# Reading an antibody interface with ThiS

The starting design is an antibody Fv set against the thiamine biosynthesis protein ThiS, where it covers a patch of strands and adjoining loops. Every structure and outcome here is computed from a structural model, so the effects are plausible predictions that have not been measured.

Target sequence: MPNLSLTVNGTDRSDVPTGTTVDGLLDILDMPHRDRGVAVAVDAEVVPRTAWATTVLADGDQVEVLVAVQGG

Starting design: VH: EVQLVQSGAEVKKPGESLKISCKGSGYTFTDYLIGWVRQMPGKGLEWMGIINPDDSDTRYSPSFQGQVTISADKSISTAYLQWSSLKASDTAMYYCARTSDKYWVSIHFPYWGQGTLVTVSS VL: QSVLTQPPSVSGAPGQRVTISCTGSSSRDENSISVHWYQQLPGTAPKLLIYGNKKRASGVPDRFSGSKSGTSASLAITGLQSEDEADYYCQSWYINTGIMVFGGGTKLTVL

Structure prediction before any mutation:
């Protein structure tokens, strides 16, 4: 199966396998602190944390990942 | 029905202060961000700033940083835009707008207020 | 500072197809972002048409479509109607800097 063509924070990626979920993408991106303070949008729609494991990425998706700085 | 209702038109003189309001209804006010957009007569849209009413986290356009104050009172579901000393160049239409969520990714505005016309002249 | 450049005007006859471009600079921040599109009819507030480069907002007819390639985004309107005569704005949010930018706007005239 070929890899997806998608973008993450504006950078083209072709190393993401077909069938990868948002959760799987965060693993590929080496995001170990994703328990809190991480927001993900796919094509400008926020994917809630509870849907990361079940949201499958598609070819051409534009993914934005923001690690929020925890503050008071 | 989601609505953003702005305060009425204002006619002011240079040097006067002004605070205009944007009241949200039909949704949970603290679950979304509120932005402010200026449109000078005959000109395009300019982003002024945006606030999270839940925690008051506020971001300003560099062009407006220090020129206006954006605030919110979540107990009455209202956001504000405020000048301490108006200039004639502040004559414009001012819109408030609401995002699709409270996150700071992919910000865009599906809902807009009706606008508040501010006229500043001697 | 980041800039979104639009042509000042475009025109088309009823039933035709028009496109409106929105071009960012080649900075890294501009390549990372979605482009959103708004319609502003005379005397009214802007209305969201397209978000996430290509998704139509609720109630927007499918003759409006959006696309993006690199730093260049495009709004296409097919089956042009006289009520499409309006100003159109692109907009982006740059997550790394926390800056929103609107394009300068494009006036669409229906001939």
């Amino acid at each position: 199966m070929p890899n997806l063509s998608l973008t993450v924070n504006g950078t083209d990626r072709s190393d993401v396998p077909t069938g990868t979920t948002v959760d799987g993408l965060l693993d590929i991106l080496d995001m170990p602190h994703r328990d809190r303070g991480v927001a993900v949008a796919v094509d400008a729609e926020v994917v809630p944390r509870t849907a990361w494991a079940t949201t499958v990425l598609a070819d051409g998706d534009q993914v934005e990942v923001l690690v929020a700085v925890q503050g008071g | 029905e989601v609505q953003l209702v702005q305060s009425g038109a204002e006619v002011k003189k240079p040097g006067e202060s002004l605070k205009i309001s944007c009241k949200g209804s039909g949704y949970t006010f603290t679950d979304y961000l509120i932005g402010w957009v200026r449109q000078m007569p005959g000109k395009g849209l300019e982003w002024m700033g945006i606030i999270n009413p839940d925690d008051s986290d506020t971001r300003y356009s560099p062009s407006f940083q220090g020129q206006v104050t954006i605030s919110a009172d979540k107990s009455i579901s209202t956001a504000y835009l405020q000048w301490s000393s108006l200039k004639a160049s502040d004559t414009a239409m001012y819109y408030c707008a609401r995002t699709s969520d409270k996150y700071w990714v992919s910000i865009h505005f599906p809902y807009w207020g009706q606008g508040t016309l501010v006229t500043v002249s001697s | 500072q980041s800039v979104l450049t639009q042509p000042p005007s475009v025109s088309g006859a009823p039933g035709q197809r028009v496109t409106i471009s929105c071009t960012g600079s080649s900075s890294r921040d501009e390549n990372s972002i979605s482009v959103h599109w708004y319609q502003q009819l005379p005397g009214t507030a802007p209305k969201l048409l397209i978000y996430g480069n290509k998704k139509r907002a609720s109630g927007v007819p499918d003759r409006f479509s959006g696309s993006k390639s690199g730093t260049s985004a495009s709004l296409a309107i097919t089956g042009l109607q006289s009520e499409d005569e309006a100003d159109y704005y692109c907009q982006s949010w740059y997550i790394n800097t926390g800056i929103m930018v609107f394009g300068g706007g494009t006036k669409l005239t229906v001939l």

HC and LC mark the binder's heavy and light chains, and numbering runs sequentially along each chain.

In CDR-H3, HC D101, Y103 and V105 rest on a nonpolar surface formed by target A39, A41, V46 and L66, while HC S106 meets target A44 and E64. The light chain supplies polar contacts to target D43, E45, Q62 and E64, and LC S32 and I95 lie against target N9. Each variant is made from, and compared with, the baseline, meaning the best design so far.

## Around the target's D43–E45 loop and E64

Problem: Relative to the baseline, would LC S34R be expected to raise or lower binding to the target?

Solution: Lower it, most likely, and by a lot. LC S34 in CDR-L1 hydrogen-bonds to target E64. Arginine might seem a natural partner for glutamate, but the variant has no reliable bound position. Its long side chain may not fit where serine sits.

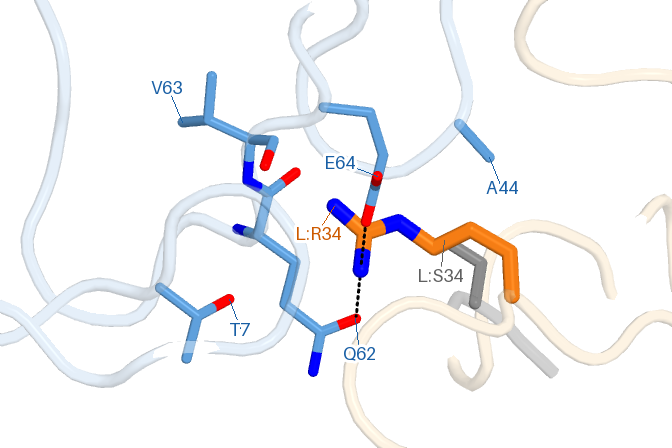
LC S34R near target T7, A44, Q62 and E64, with the old side chain gray, the new one orange and target residues blue. Only one of the repeated predictions is pictured each time, with dashes for its possible hydrogen bonds; only those that persist from model to model count as bonds in the text.

Problem: True or false: LC Y51W with LC K55L would be predicted to favor binding.

Solution: False; the pair is predicted to disfavor it strongly. Framework residue LC Y51 lies against target E45 and hydrogen-bonds to it. LC K55 in CDR-L2 forms a salt bridge with that glutamate and a hydrogen bond to the backbone of target D43. The variant cannot be placed with confidence. Losing the hydroxyl and the positive charge probably leaves the acidic loop poorly matched, though the mutations' shares cannot be separated.

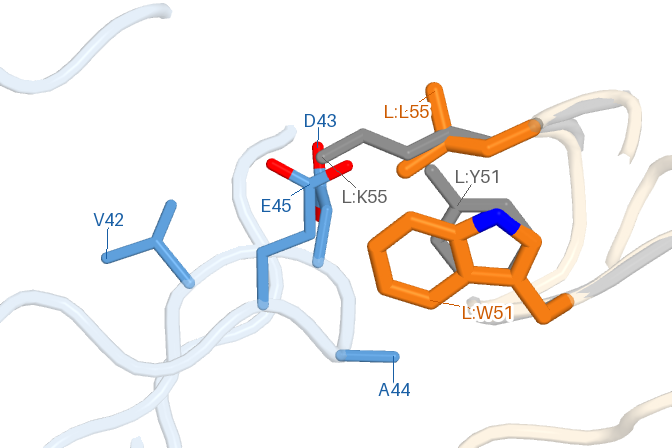
LC Y51W and K55L, laid onto the baseline pose beside target D43, A44 and E45.

Problem: For binding to the target, is the variant with LC S32R and LC G52R an upgrade or a downgrade?

Solution: A large predicted downgrade. LC S32 in CDR-L1 rests on target N9, and LC G52 in CDR-L2 just grazes target D43 and A44. With both enlarged to arginine, no convincing complex emerges. Crowding at either site could be responsible.

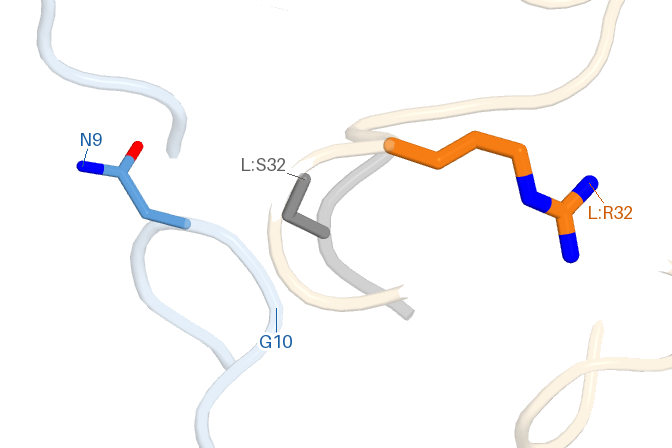
LC S32R, overlaid on the baseline pose near target N9 and G10.

Problem: Does HC S106K make this binder stickier to the target?

Solution: No, it is modelled as far less sticky. HC S106 sits against target A44 and hydrogen-bonds to target E64, whereas lysine leaves the binding geometry uncertain. As at LC position 34, a complementary charge near target E64 apparently cannot make up for excess length.

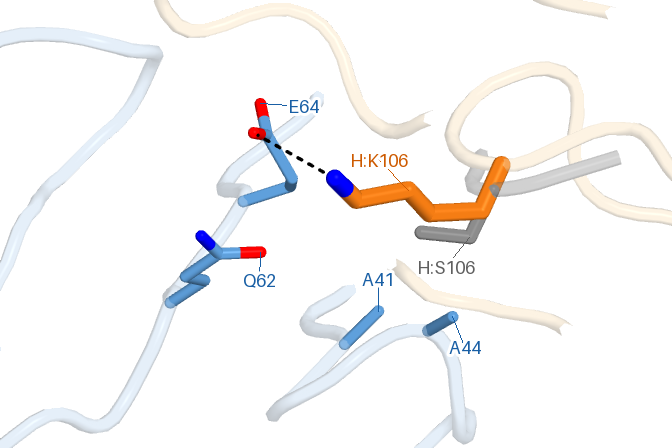
HC S106K among target A41, A44, Q62 and E64.

Problem: Would LC G52M be expected to raise or lower binding?

Solution: Lower it sharply, most likely. Glycine brushes target D43 and A44, and with methionine there is no dependable pose. This single mutation suggests that the position has little room for a side chain, or needs a backbone shape that glycine allows. The starting design remains the baseline.

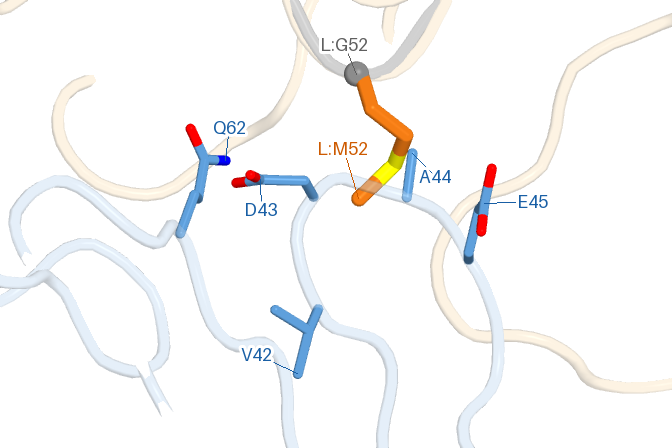
LC G52M, laid onto the baseline pose beside target D43, A44, E45 and Q62.

## CDR-L1 and its neighbors

Problem: True or false: relative to the baseline, HC S106A with LC S32N would favor binding.

Solution: True, and the predicted gain is large. HC A106 keeps the contact with target A44 and, lacking serine's hydroxyl, hydrogen-bonds to target E64 through its own backbone. Where LC S32 simply leans on target N9, LC N32 lies against target T7 and hydrogen-bonds to target D12 and Q62. Its backbone also bonds to target Q62 and to the backbone of target G10. Elsewhere, LC I95 gains contact with target L66.

Asparagine's amide both donates and accepts hydrogen bonds, which plausibly suits this polar patch, but neither mutation is tested alone. Both enter the baseline.

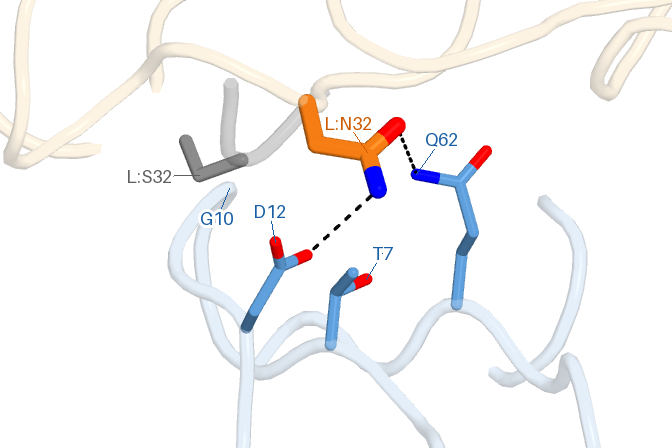
LC S32N with target T7, G10, D12 and Q62, the old binder laid onto the new pose.

Problem: Is the variant with LC N32D and LC I95A an upgrade or a downgrade for binding?

Solution: A steep downgrade, by prediction. LC D32 still touches target T7 and keeps its backbone bond to target Q62, but the hydrogen bond to target D12 gives way to a close approach of negative charges. In CDR-L3, LC A95 retains target L66 and loses target N9. Repulsion and reduced packing may both contribute.

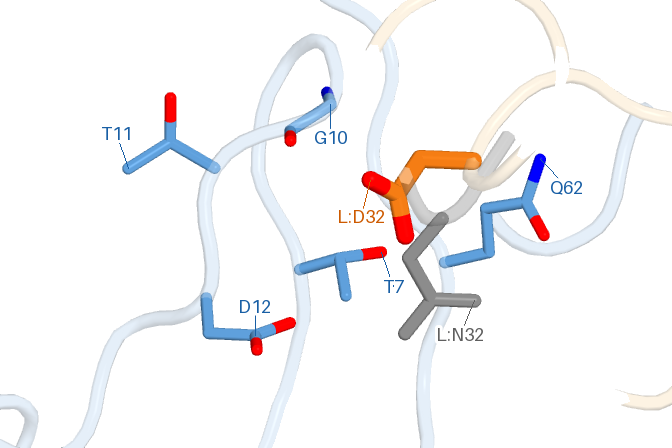
LC N32D beside target T7, G10, D12 and Q62.

Problem: Does LC E30L make the binder stickier?

Solution: No, it is expected to be less sticky. LC E30 in CDR-L1 only skims target N9 and G10, and leucine makes no lasting contact. So small a change in contacts does not explain the decline.

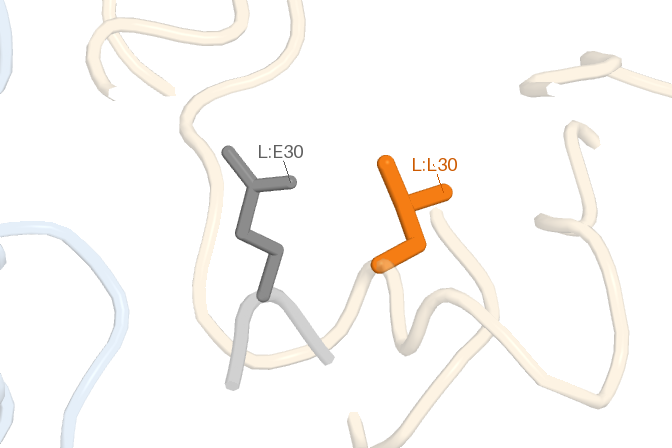
LC E30L, with the old binder laid onto the new pose and no target residue close enough to draw.

Problem: Relative to the baseline, would LC H36S be expected to raise or lower binding?

Solution: Lower it considerably, most likely. LC H36, at the end of CDR-L1, has only a glancing contact with target A44, and serine has no steady contact. That hardly accounts for the size of the drop. The histidine ring may instead support the surrounding binder loops.

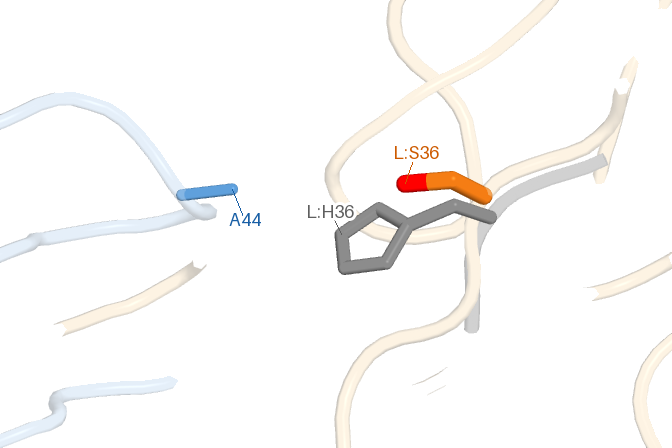
LC H36S near target A44.

## CDR-H3, CDR-L3 and the rim

Problem: True or false: HC D101S would be predicted to favor binding to the target.

Solution: True. HC D101 presses against target V46, while serine only brushes it. Across the interface, LC N32 gains a hydrogen bond to the backbone of target G10, and LC N96 gains one to the backbone of target N9. Taking a charge away from a nonpolar surface may help, perhaps also letting the light chain settle. HC D101S joins the baseline.

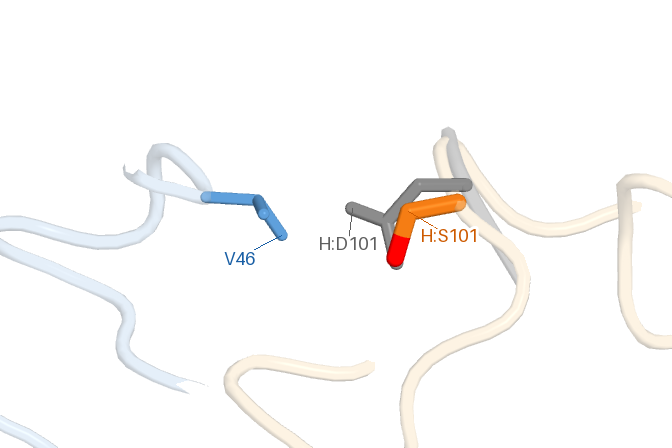
HC D101S next to target V46.

Problem: For binding, is the variant with HC Y103L and LC I95R an upgrade or a downgrade?

Solution: A major downgrade in the model. HC Y103 covers target A39 and V46, and LC I95 now nestles against target N9, E64 and L66. The variant has no trustworthy pose. Losing the broad aromatic ring, putting a long charged side chain in isoleucine's place, or both could spoil the fit.

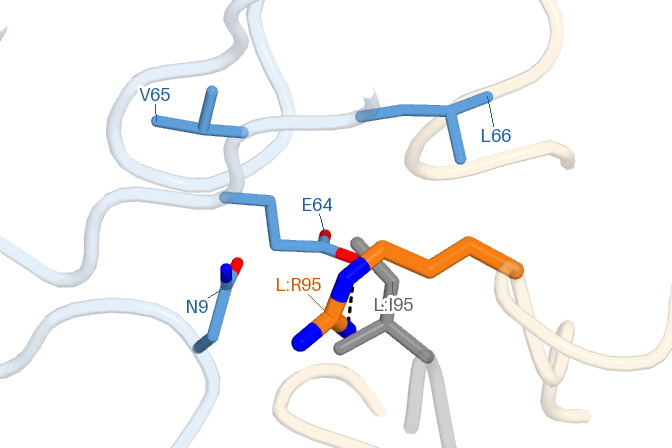
LC I95R with target N9, E64, V65 and L66.

Problem: Does LC D29I make this binder stickier to the target?

Solution: No, it is predicted to be about equally sticky. Aspartate and isoleucine alike just graze target G10, suggesting that this CDR-L1 position is peripheral. LC N32 loses a hydrogen bond to the backbone of target G10 at no evident cost. The mutation is not carried forward.

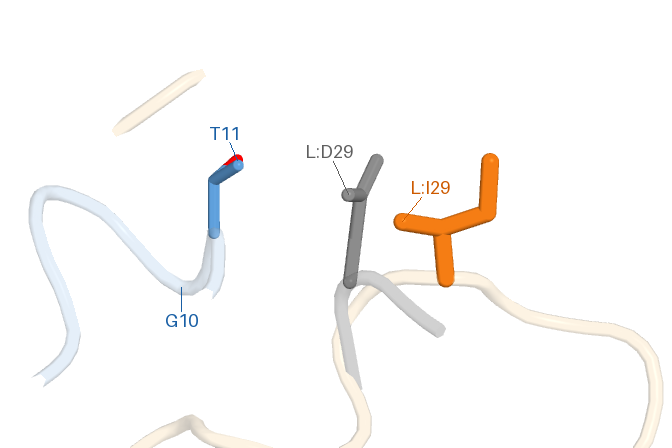
LC D29I near target G10 and T11.

Problem: Would HC D31S with LC I95Y be expected to raise or lower binding?

Solution: Lower it greatly, most likely. HC D31 in CDR-H1 has no persistent target contact, whereas LC I95 fits against target N9, E64 and L66. The variant's placement is uncertain. The bulky tyrosine is the likelier cause, although an indirect effect of HC D31S cannot be excluded.

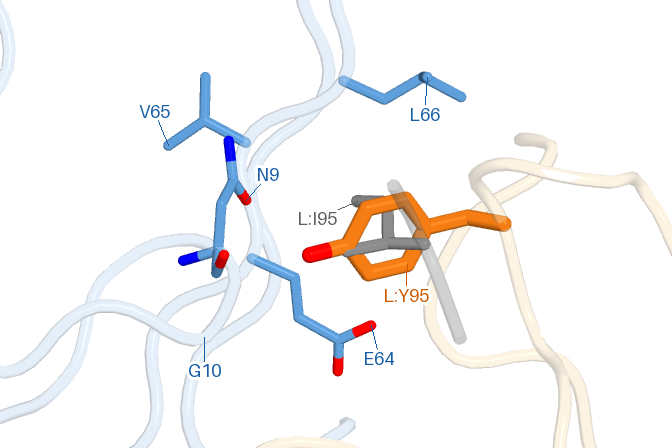
LC I95Y beside target N9, G10, E64 and L66.

## Both chains around target A44

Problem: True or false: relative to the baseline, HC H108F would favor binding.

Solution: True, according to the prediction. HC H108 in CDR-H3 scarcely reaches target A44, while phenylalanine sits against it. A nonpolar ring is probably a better partner for alanine's methyl group than the polar imidazole is. The baseline takes on HC H108F.

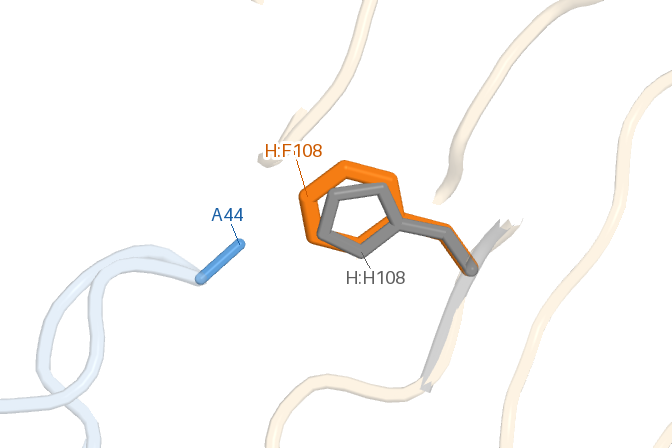
HC H108F next to target A44.

Problem: Is the variant with LC G52R and LC N53E an upgrade or a downgrade for binding?

Solution: A large computed downgrade. In CDR-L2, LC G52 lightly touches target D43 and A44, and LC N53 hydrogen-bonds to target Q62. The variant finds no reliable pose. This fits the other losses on enlarging LC G52, but glutamate might also disrupt the bond to target Q62 or be repelled by the acidic loop.

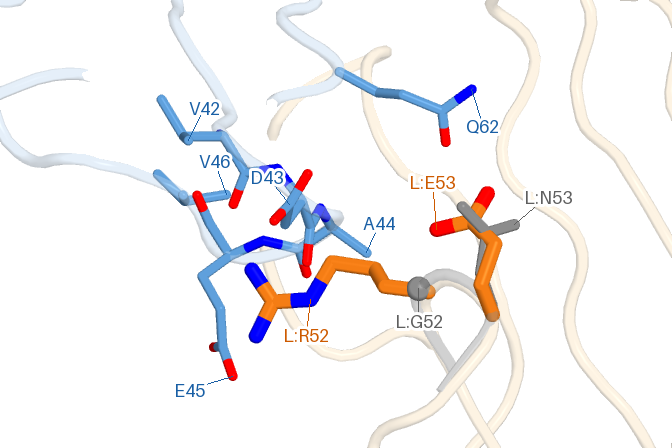
LC G52R and N53E, laid onto the baseline pose near target D43, A44, E45 and Q62.

## The whole interface

The best design carries HC D101S, HC S106A, HC H108F and LC S32N. It ranks far above the start, and its interface is predicted with confidence.

Final design: VH: EVQLVQSGAEVKKPGESLKISCKGSGYTFTDYLIGWVRQMPGKGLEWMGIINPDDSDTRYSPSFQGQVTISADKSISTAYLQWSSLKASDTAMYYCARTSSKYWVAIFFPYWGQGTLVTVSS VL: QSVLTQPPSVSGAPGQRVTISCTGSSSRDENNISVHWYQQLPGTAPKLLIYGNKKRASGVPDRFSGSKSGTSASLAITGLQSEDEADYYCQSWYINTGIMVFGGGTKLTVL

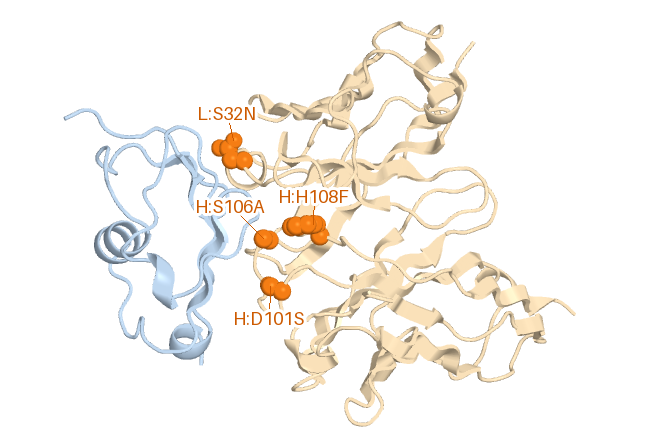
The final complex, with the target pale blue, the binder pale orange and side chains that differ from the start as orange spheres.

On the target's nonpolar surface, the predictions favor aromatic and aliphatic side chains: HC Y103 on target A39 and V46, HC W104 on target L66, HC V105 on target A39, A41 and nearby E64, and HC A106 and F108 on target A44. LC I95 spans target N9, E64 and L66. Every variant replacing it fares much worse, though each also carries another mutation.

On the polar loops, they favor well-placed hydrogen-bonding groups. LC Y51 and K55 hold target E45, LC S34 and N53 engage target Q62 in the final model, LC N32 pairs with target D12, and LC N96 reaches the backbone of target N9.

They also favor keeping LC positions 34 and 52 and HC position 106 small, and retaining LC E30 and H36 despite their faint contacts. The features to avoid appear to be an acidic side chain facing target D12 or V46, and a long basic one in place of a small residue, even when a target acid lies close by.